Target, an SCP2 domain-containing protein: MTVQDPQLFIDAFRAALADAEFAALLKERDFSLQFVVTGAADAAFLLDSDGVHEGAPHPASLRLEVQAEALHLVLLGQLGVTQAIVARRLVVKGPVARLRSLADYLPVLGREYARLALAPAAS

Starting design, a 94-residue minibinder: SDPFDEILEEFSDVYEKYYEDVNDPFALMGMFLFLQLMFSKEKDVKVQIEKGEEVLKKVKEYMKKVDKNTKAYKVLKQLKELLEKLLKKLRKKL

Computed backbone of the complex, before any changes:
Amino acid sequence: MTVQDPQLFIDAFRAALADAEFAALLKERDFSLQFVVTGAADAAFLLDSDGVHEGAPHPASLRLEVQAEALHLVLLGQLGVTQAIVARRLVVKGPVARLRSLADYLPVLGREYARLALAPAAS
Amino acid sequence: SDPFDEILEEFSDVYEKYYEDVNDPFALMGMFLFLQLMFSKEKDVKVQIEKGEEVLKKVKEYMKKVDKNTKAYKVLKQLKELLEKLLKKLRKKL
């Protein structure tokens, strides 16, 4: 299995936040996500309306503990979020009701991730 | 007060119990169908009710296939109760 570079997730999510409507939606909803990504290279970062922050500089609305390979597949639309949760490949910490709003945000994040992850190699 | 948000909030206790301990395939399928319903983008209340009734029927069928003295059965029973509550809330919106 190809190891996914955690910086690719960060870059994609920063690109998604360049969409002013998406950033405004996160701010309006007071919504933030901490990702704790595990795998060949571990990473933690927090997404909010102001950016993608390494680590956890403040409490998040939800904490998502997820394997890098599972997050890759979820963002590409090849693994459903529901399937990932039931298979325990994605673990949700925090008020679970806010997960429903996550379904609205994931397509934006996944579109930017797919653009970067599926881009032709520079060679 | 979106009925799906209210029901998903109540689901937190079931998720906590289910997350730690249940590997029974019928309970897992019940949870899968429940979460697919909760994440649906369908806006038509009549369609929401039809889909909720289908999930409820499946959960009831799964309950018949699982030993009543197991945590898997207790999870399925809690899902059934949440779905019944959801449907009651949705029918009030017709």

The site comprises the target's helical stretches from Thr82 to Val86 and from Val96 to Asp104, together with Arg88 in a loop and a strand around Val91. The binder presents its first two helices and the neighboring loops to this surface. All structures and outcomes described here are model predictions rather than experimental results. Each design is made from, and compared with, the best so far, called the incumbent. Swapped residues always belong to the binder.

The first design has glycine in place of Gln36, a second-helix residue that only grazes the target's Thr82. Toward the target, it is predicted to be neither stronger nor weaker than the starting design, which remains the incumbent. Gly36 is just as marginally in touch with Thr82, suggesting that the glutamine side chain contributes little here.

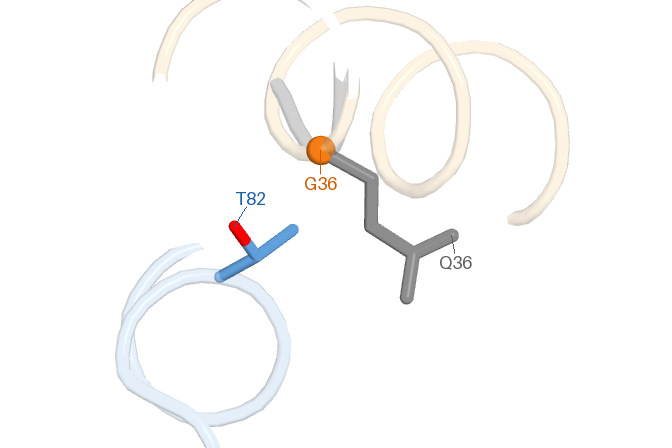
Glycine in place of Gln36 near the target's Thr82, with the old side chain gray, the new residue orange and target residues blue. In every panel, a dashed line is a polar contact in that particular model; the text goes by what most predictions agree on, which may be fewer bonds.

The next design has tryptophan in place of Leu8, phenylalanine in place of Glu9 and tyrosine in place of Met38. Leu8 rests against the target's Val96, Ala97 and Arg100, Glu9 brushes Ala97, and the Met38 backbone hydrogen-bonds to Arg100. When these swaps are modeled, the complex is greatly destabilized, and no reliable pose emerges. Three added aromatic side chains may crowd the target's helix, although none can be blamed individually.

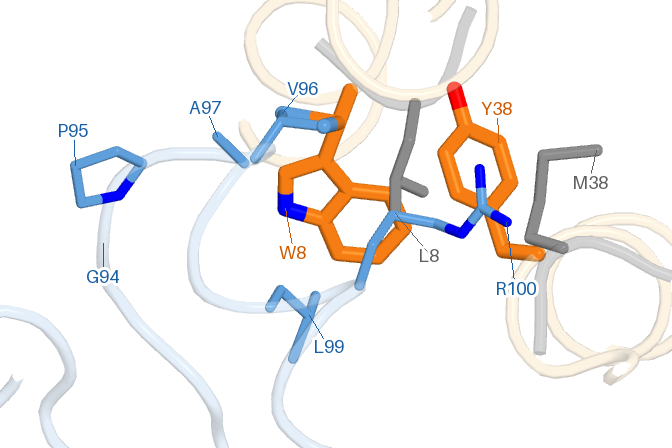
Tryptophan in place of Leu8 and tyrosine in place of Met38, with target residues including Val96, Ala97, Leu99 and Arg100.

Another design puts alanine in place of Asp5, tryptophan in place of Phe32 and phenylalanine in place of Met38. Asp5 forms a salt bridge with the target's Arg100, which also bonds to the Met38 backbone, and Phe32 covers the target's Thr82 and Gln83. The combination is likely very detrimental to binding, and the model cannot place the binder with confidence. The missing charge and the added bulk are both plausible causes.

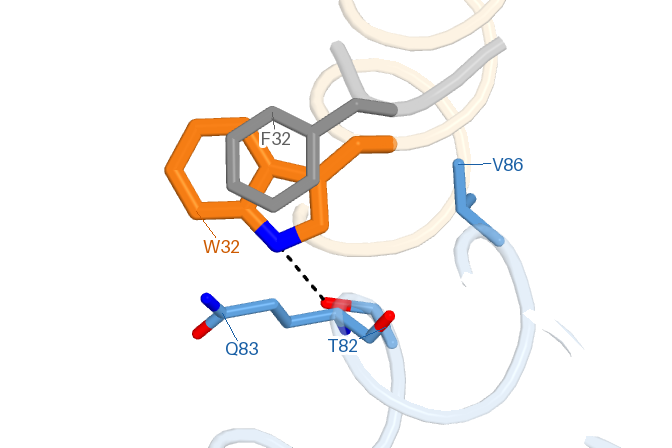
Tryptophan in place of Phe32, with the target's Thr82, Gln83 and Val86.

Alanine in place of Tyr19 comes with aspartate in place of Gln36 and tryptophan in place of Met38. Tyr19 lies against the target's Arg88 and Val91 and hydrogen-bonds to Arg88 through its backbone, while Gln36 skims Thr82 and the Met38 backbone engages Arg100. The model indicates a much weaker interface, again without a dependable pose. All three combinations with an aromatic residue at position 38 share this result, which casts suspicion on that position without isolating it.

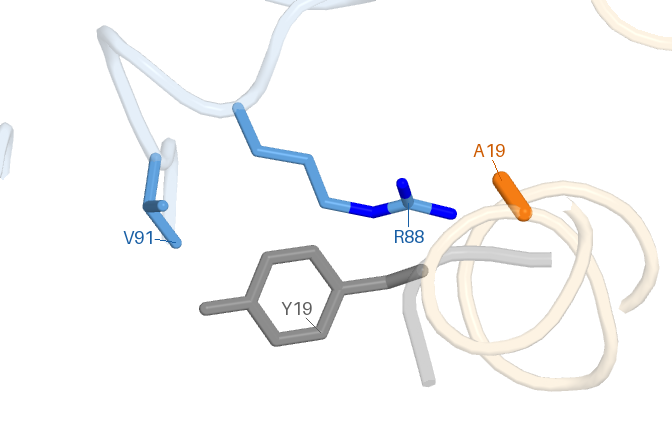
Alanine in place of Tyr19, with the target's Arg88 and Val91.

Here tyrosine in place of Phe39 is examined, at a second-helix position that contacts the target's Leu99 and Arg100. Predicted binding is diminished, and the pose becomes uncertain. Tyrosine adds only a hydroxyl, so the ring probably occupies a snug, nonpolar spot that offers that group neither room nor a partner.

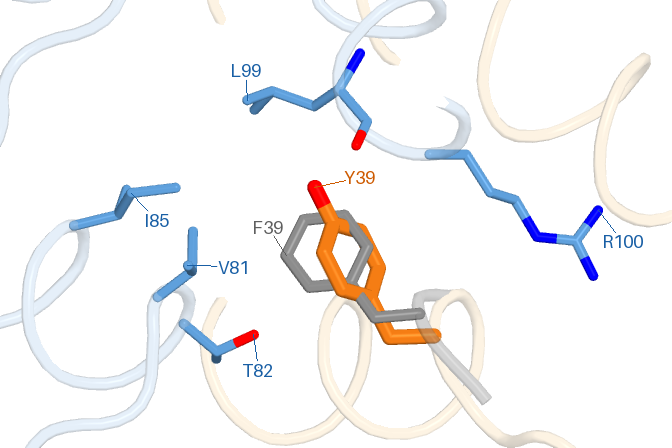
Tyrosine in place of Phe39, with the target's Val81, Thr82, Ile85, Leu99 and Arg100.

A design with glutamine in place of Tyr18 alters a first-helix residue whose backbone hydrogen-bonds to the target's Arg88. It is predicted to bind about as well as the incumbent and is not retained. Gln18 makes no lasting contact with the target, so this bond appears dispensable in the starting design.

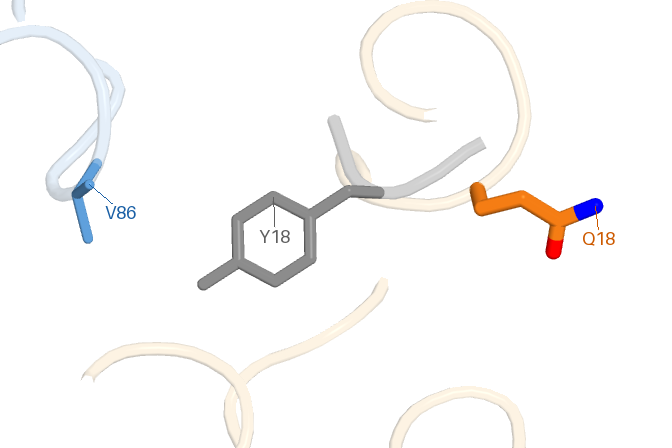
Glutamine in place of Tyr18, with the target's Val86.

Threonine in place of Val14 changes a first-helix residue that has no persistent contact with the target. When the swap is modeled, the complex is greatly stabilized, and this design becomes the incumbent. Thr14 also stays clear of the target, but the binder's Phe11 and Tyr15 now reach Val96, and Phe39 reaches Ala103. Contacts of Phe4 with Arg100, Tyr15 with Ile85 and Leu35 with Thr82 disappear. Exchanging a methyl for a hydroxyl may subtly reseat the helices, although the contacts alone do not explain so large a gain.

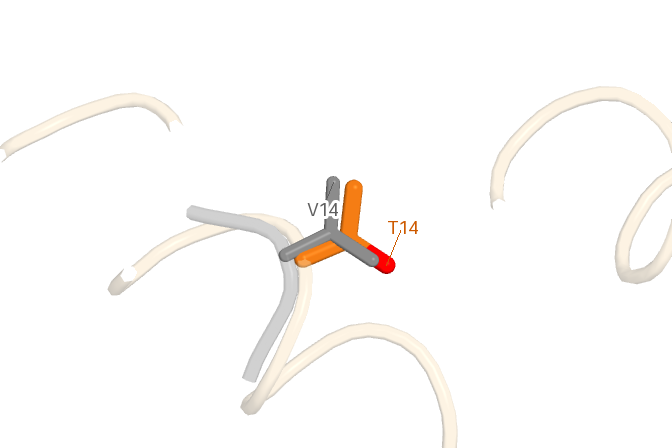
Threonine in place of Val14, with no target residue near enough to be drawn.

The following design has histidine in place of Phe4, phenylalanine in place of Leu28 and arginine in place of Met31. Phe4 now only brushes the target's Arg100, while Leu28 and Met31 both lie against Val86. Relative to the incumbent, these swaps are likely very harmful to binding, and they yield no trustworthy pose. A ring and a charge beside the small, nonpolar Val86 could be hard to accommodate, but their effects cannot be separated from that of His4.

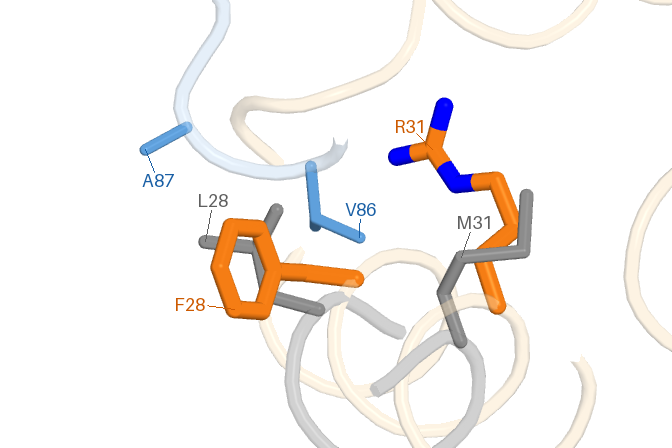
Phenylalanine in place of Leu28 and arginine in place of Met31, with the target's Val86 and Ala87.

Aspartate in place of Asp's neutral counterpart, Asn23, alters a loop residue that hydrogen-bonds to the target's Arg88. According to the model, the swap weakens the interface. Asp23 does form a salt bridge with Arg88, and the binder's Phe4 regains Arg100, but Tyr18 loses its packing against Val86 and Arg88. The charge may cost more in desolvation and disturbed packing than it returns.

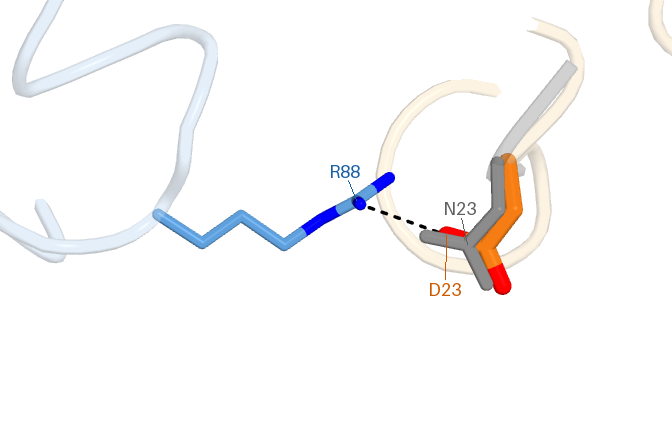
Aspartate in place of Asn23, with the target's Arg88.

Here aspartate in place of Ser12 is examined, where the first helix meets the target's Val96. Predicted binding is essentially unaffected, and the incumbent stands. Asp12 keeps the contact, perhaps because its carboxylate can remain exposed to water.

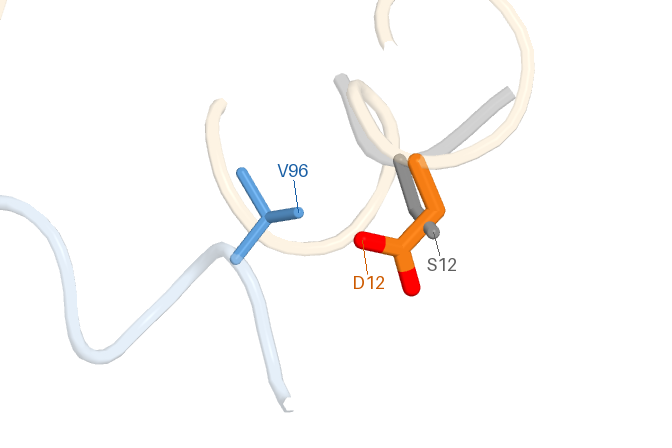
Aspartate in place of Ser12, with the target's Val96.

The next design combines alanine in place of Asp2, phenylalanine in place of Tyr15 and isoleucine in place of Met31. Asp2 pairs with the target's Arg100, Tyr15 contacts Val96 and hydrogen-bonds to the Val92 backbone, and Met31 rests on Val86. This design is predicted to be the weaker binder. Ala2 loses the salt bridge, Phe15 touches Val96 and Leu99 but lacks the hydrogen bond, and Ile31 scarcely reaches Val86. The binder's Tyr18 also releases Val86, and Phe11 releases Val96. New contacts from Leu35 and Gln36 to Thr82 apparently fail to offset these combined losses.

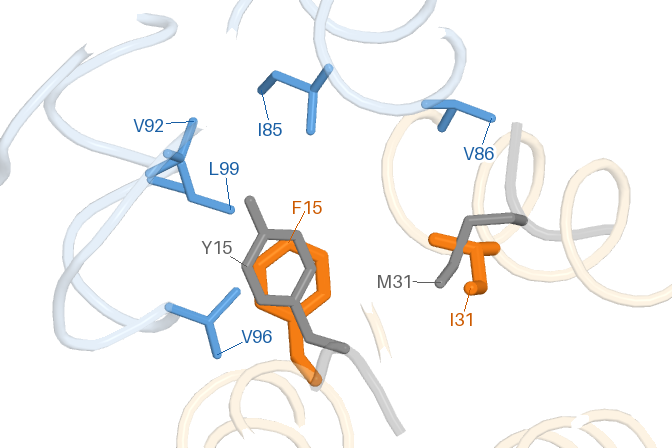
Phenylalanine in place of Tyr15 and isoleucine in place of Met31, with the target's Ile85, Val86, Val92, Val96 and Leu99.

Asparagine in place of Tyr19 replaces a ring that, in this incumbent, only skims the target's Arg88 and Val91. The modeled complex is stabilized, and the swap is carried forward alongside Thr14. Asn19 touches the same residues just as lightly. Elsewhere, the binder's Tyr15 gains packing against Ile85 and Val92, and Phe4 against Arg100, while Phe11 leaves Val96. Removing an underused ring may let the first helix settle more closely.

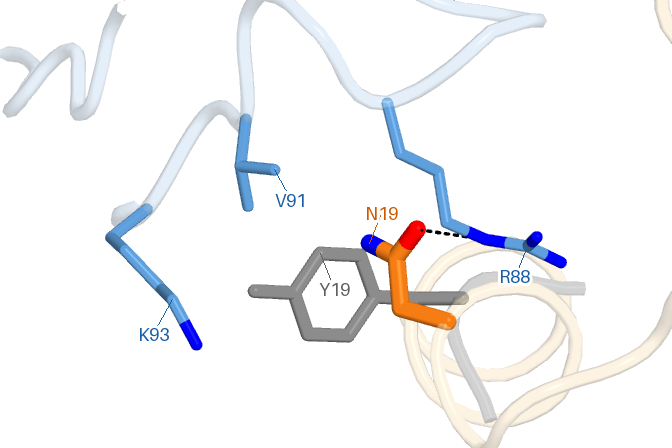
Asparagine in place of Tyr19, with the target's Arg88, Val91 and Lys93.

Another design has proline in place of Phe4, glutamate in place of Pro25 and lysine in place of Leu28. Phe4 contacts the target's Arg100, Pro25 has no regular target partner, and Leu28 contacts Val86. Together the swaps are likely beneficial for binding, and all three enter the incumbent. Pro4 and Lys28 preserve the old contacts, Glu25 makes none, and the binder's Phe11 returns to Val96. Proline suits the start of a helix, and lysine can lay its hydrocarbon stem against valine, but no single swap can be credited.

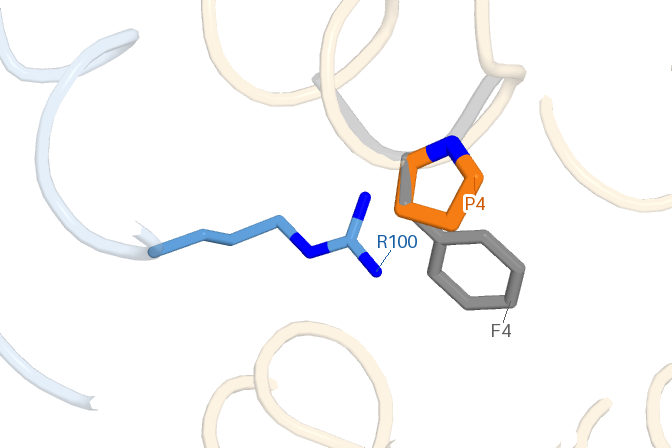
Proline in place of Phe4, with the target's Arg100.

Phenylalanine in place of Pro4 is joined by valine in place of Asn19 and proline in place of Glu25. Pro4 lies against the target's Arg100, Asn19 now lies against Arg88, and Glu25 is out of contact. The model finds the interface weakened. Phe4 still meets Arg100 and Pro25 meets nothing, while Val19 only grazes Arg88 and Val91. The binder's Leu8 gains Ala97, but Phe11 loses Leu99, and Tyr15 loses Ile85 and Val96. Looser aromatic packing is a plausible cause, whichever swap produces it.

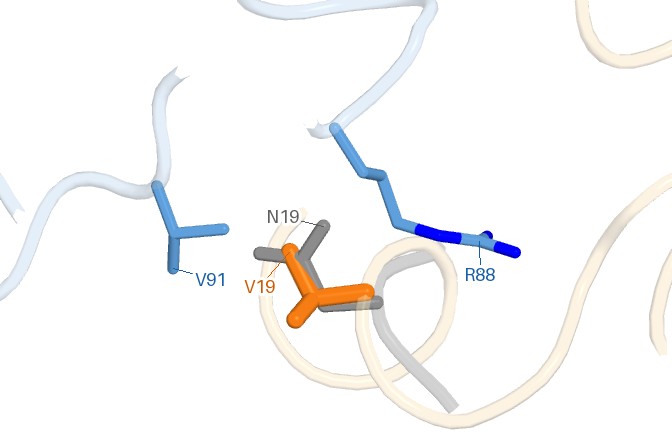
Valine in place of Asn19, with the target's Arg88 and Val91.

Here aspartate in place of Asn23 is examined in the newer incumbent, where the asparagine still hydrogen-bonds to the target's Arg88. Predicted binding is greatly diminished. Asp23 hardly reaches Arg88 this time. Although the binder's Leu8 gains Ala97 and Leu35 gains Thr82, Pro4 and Asp5 lose Arg100, and Phe11 loses Leu99. In both backgrounds, aspartate seems to unsettle contacts beyond its own.

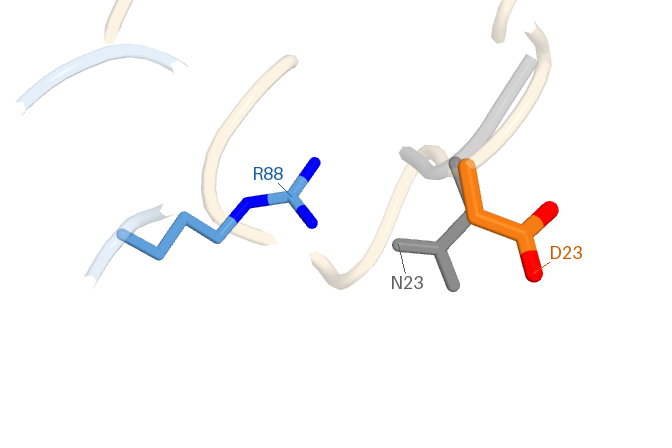
Aspartate in place of Asn23 in the newer incumbent, with the target's Arg88.

The following design has isoleucine in place of Leu8, glutamine in place of Phe32 and leucine in place of Lys41. Leu8 contacts the target's Arg100, Phe32 spans Thr82, Gln83 and Val86, and Lys41 forms a salt bridge with Asp104. It is predicted to be a much weaker binder. Ile8 adds Val96 and Ala97, and Gln32 keeps its neighbors while hydrogen-bonding to Thr82 and the Gln83 backbone. However, Leu41 loses the target, and the binder's Phe11, Tyr15 and Phe39 release Leu99, Val96 and Ile85, respectively. The new contacts may be poor compensation for a salt bridge and aromatic packing.

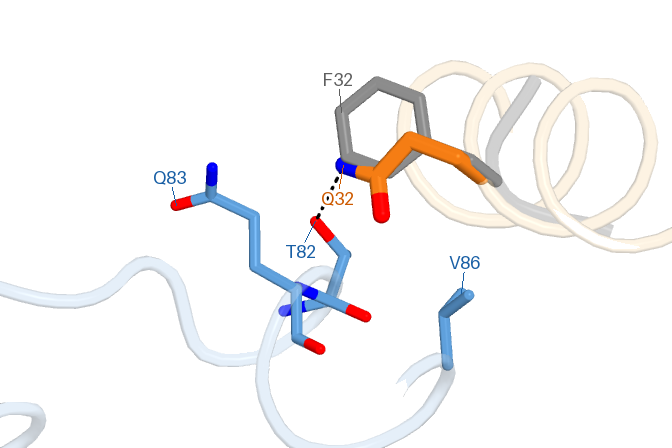
Glutamine in place of Phe32, with the target's Thr82, Gln83 and Val86.

Leucine in place of Met38 changes the side chain of a residue that bonds to the target's Arg100 through its backbone. When this swap is modeled, the complex is greatly destabilized. The backbone bond survives, and the binder's Leu35 and Phe39 pick up Thr82 and Val81, but Pro4, Asp5 and Leu8 all lose Arg100. Flexible, unbranched methionine may allow a helix arrangement that leucine disturbs, which would also fit the earlier aromatic replacements.

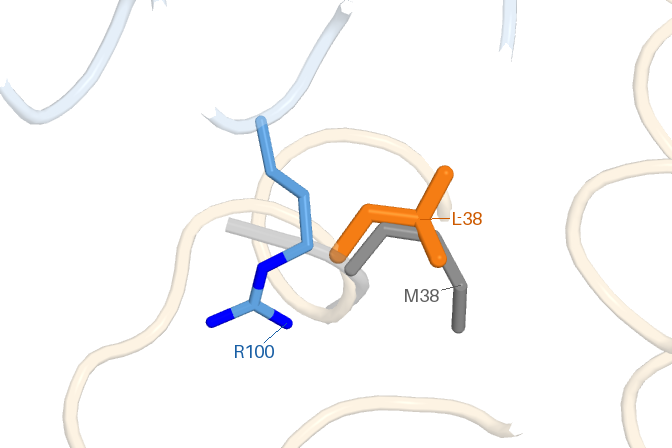
Leucine in place of Met38, with the target's Arg100.

Aspartate in place of Glu9 comes with isoleucine in place of Val22 and arginine in place of Lys28. Glu9 contacts the target's Ala97, the Val22 backbone hydrogen-bonds to Arg88, and Lys28 rests on Val86. The combination is likely very detrimental to binding, and the model settles on no convincing pose. Each swap is chemically conservative, and without predicted contacts the cause remains unclear.

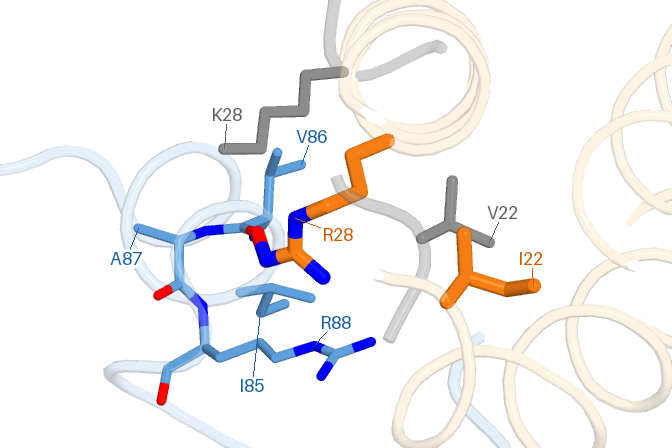
Arginine in place of Lys28 and isoleucine in place of Val22, with the target's Ile85, Val86, Ala87 and Arg88.

Glycine in place of Ser40 alters a residue just past the second helix that lightly touches the target's Arg100. In the model, the swap weakens the interface. Gly40 forms a backbone hydrogen bond to Arg100, and the binder's Leu35 and Phe39 gain Thr82 and Val81, but Phe11 loses Leu99 and Tyr15 loses Val96. A more flexible loop may let the binder shift at the expense of first-helix packing.

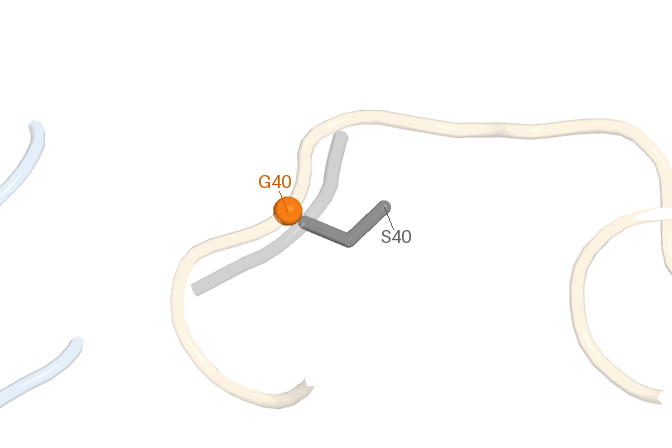
Glycine in place of Ser40, with no target residue near enough to be drawn.

The best design overall carries Pro4, Thr14, Asn19, Glu25 and Lys28. It is predicted to bind far better than the starting design, with a confidently modeled interface.

Its sequence is: SDPPDEILEEFSDTYEKYNEDVNDEFAKMGMFLFLQLMFSKEKDVKVQIEKGEEVLKKVKEYMKKVDKNTKAYKVLKQLKELLEKLLKKLRKKL

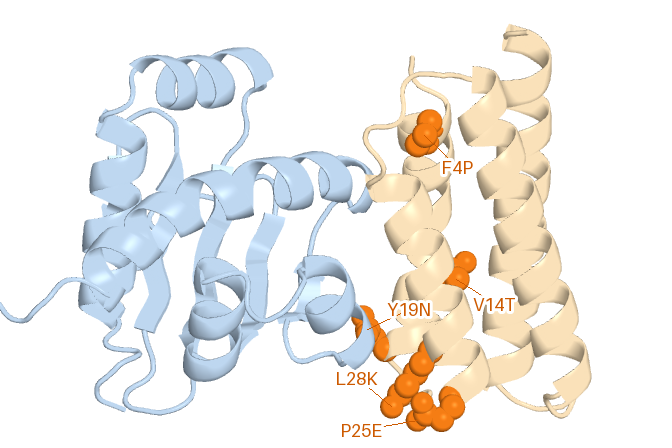
The whole final complex, with the target pale blue, the binder pale orange and side chains that differ from the start as orange spheres.

The predictions favor a binder that covers the target's nonpolar patch with aromatic residues: Phe11 on Val96 and Leu99, Tyr15 on Ile85, Val92 and Val96, Phe32 on Thr82, Gln83 and Val86, and Phe39 on Ile85, Leu99, Arg100 and Ala103. Tyr15 also hydrogen-bonds to the Val92 backbone, whereas position 39 fares better without a hydroxyl. The binder's Tyr18, Lys28 and Met31 surround Val86.

Polar contacts frame this patch. The target's Arg100 takes salt bridges from Asp2 and Asp5, packing from Pro4 and Leu8, and a backbone bond from Met38, while its Asp104 pairs with Lys41. The target's Arg88 bonds to the backbones of Tyr18 and Val22 and to the neutral Asn23. Modest polar side chains, threonine at position 14 and asparagine at 19, are favored, apparently for their effect on neighboring packing.

The predictions disfavor aspartate at position 23, leucine at 38, tyrosine at 39 and glycine at 40, and, less certainly, aromatic residues at 38. In these models, a new salt bridge or hydrogen bond does not improve a design when established packing is lost with it.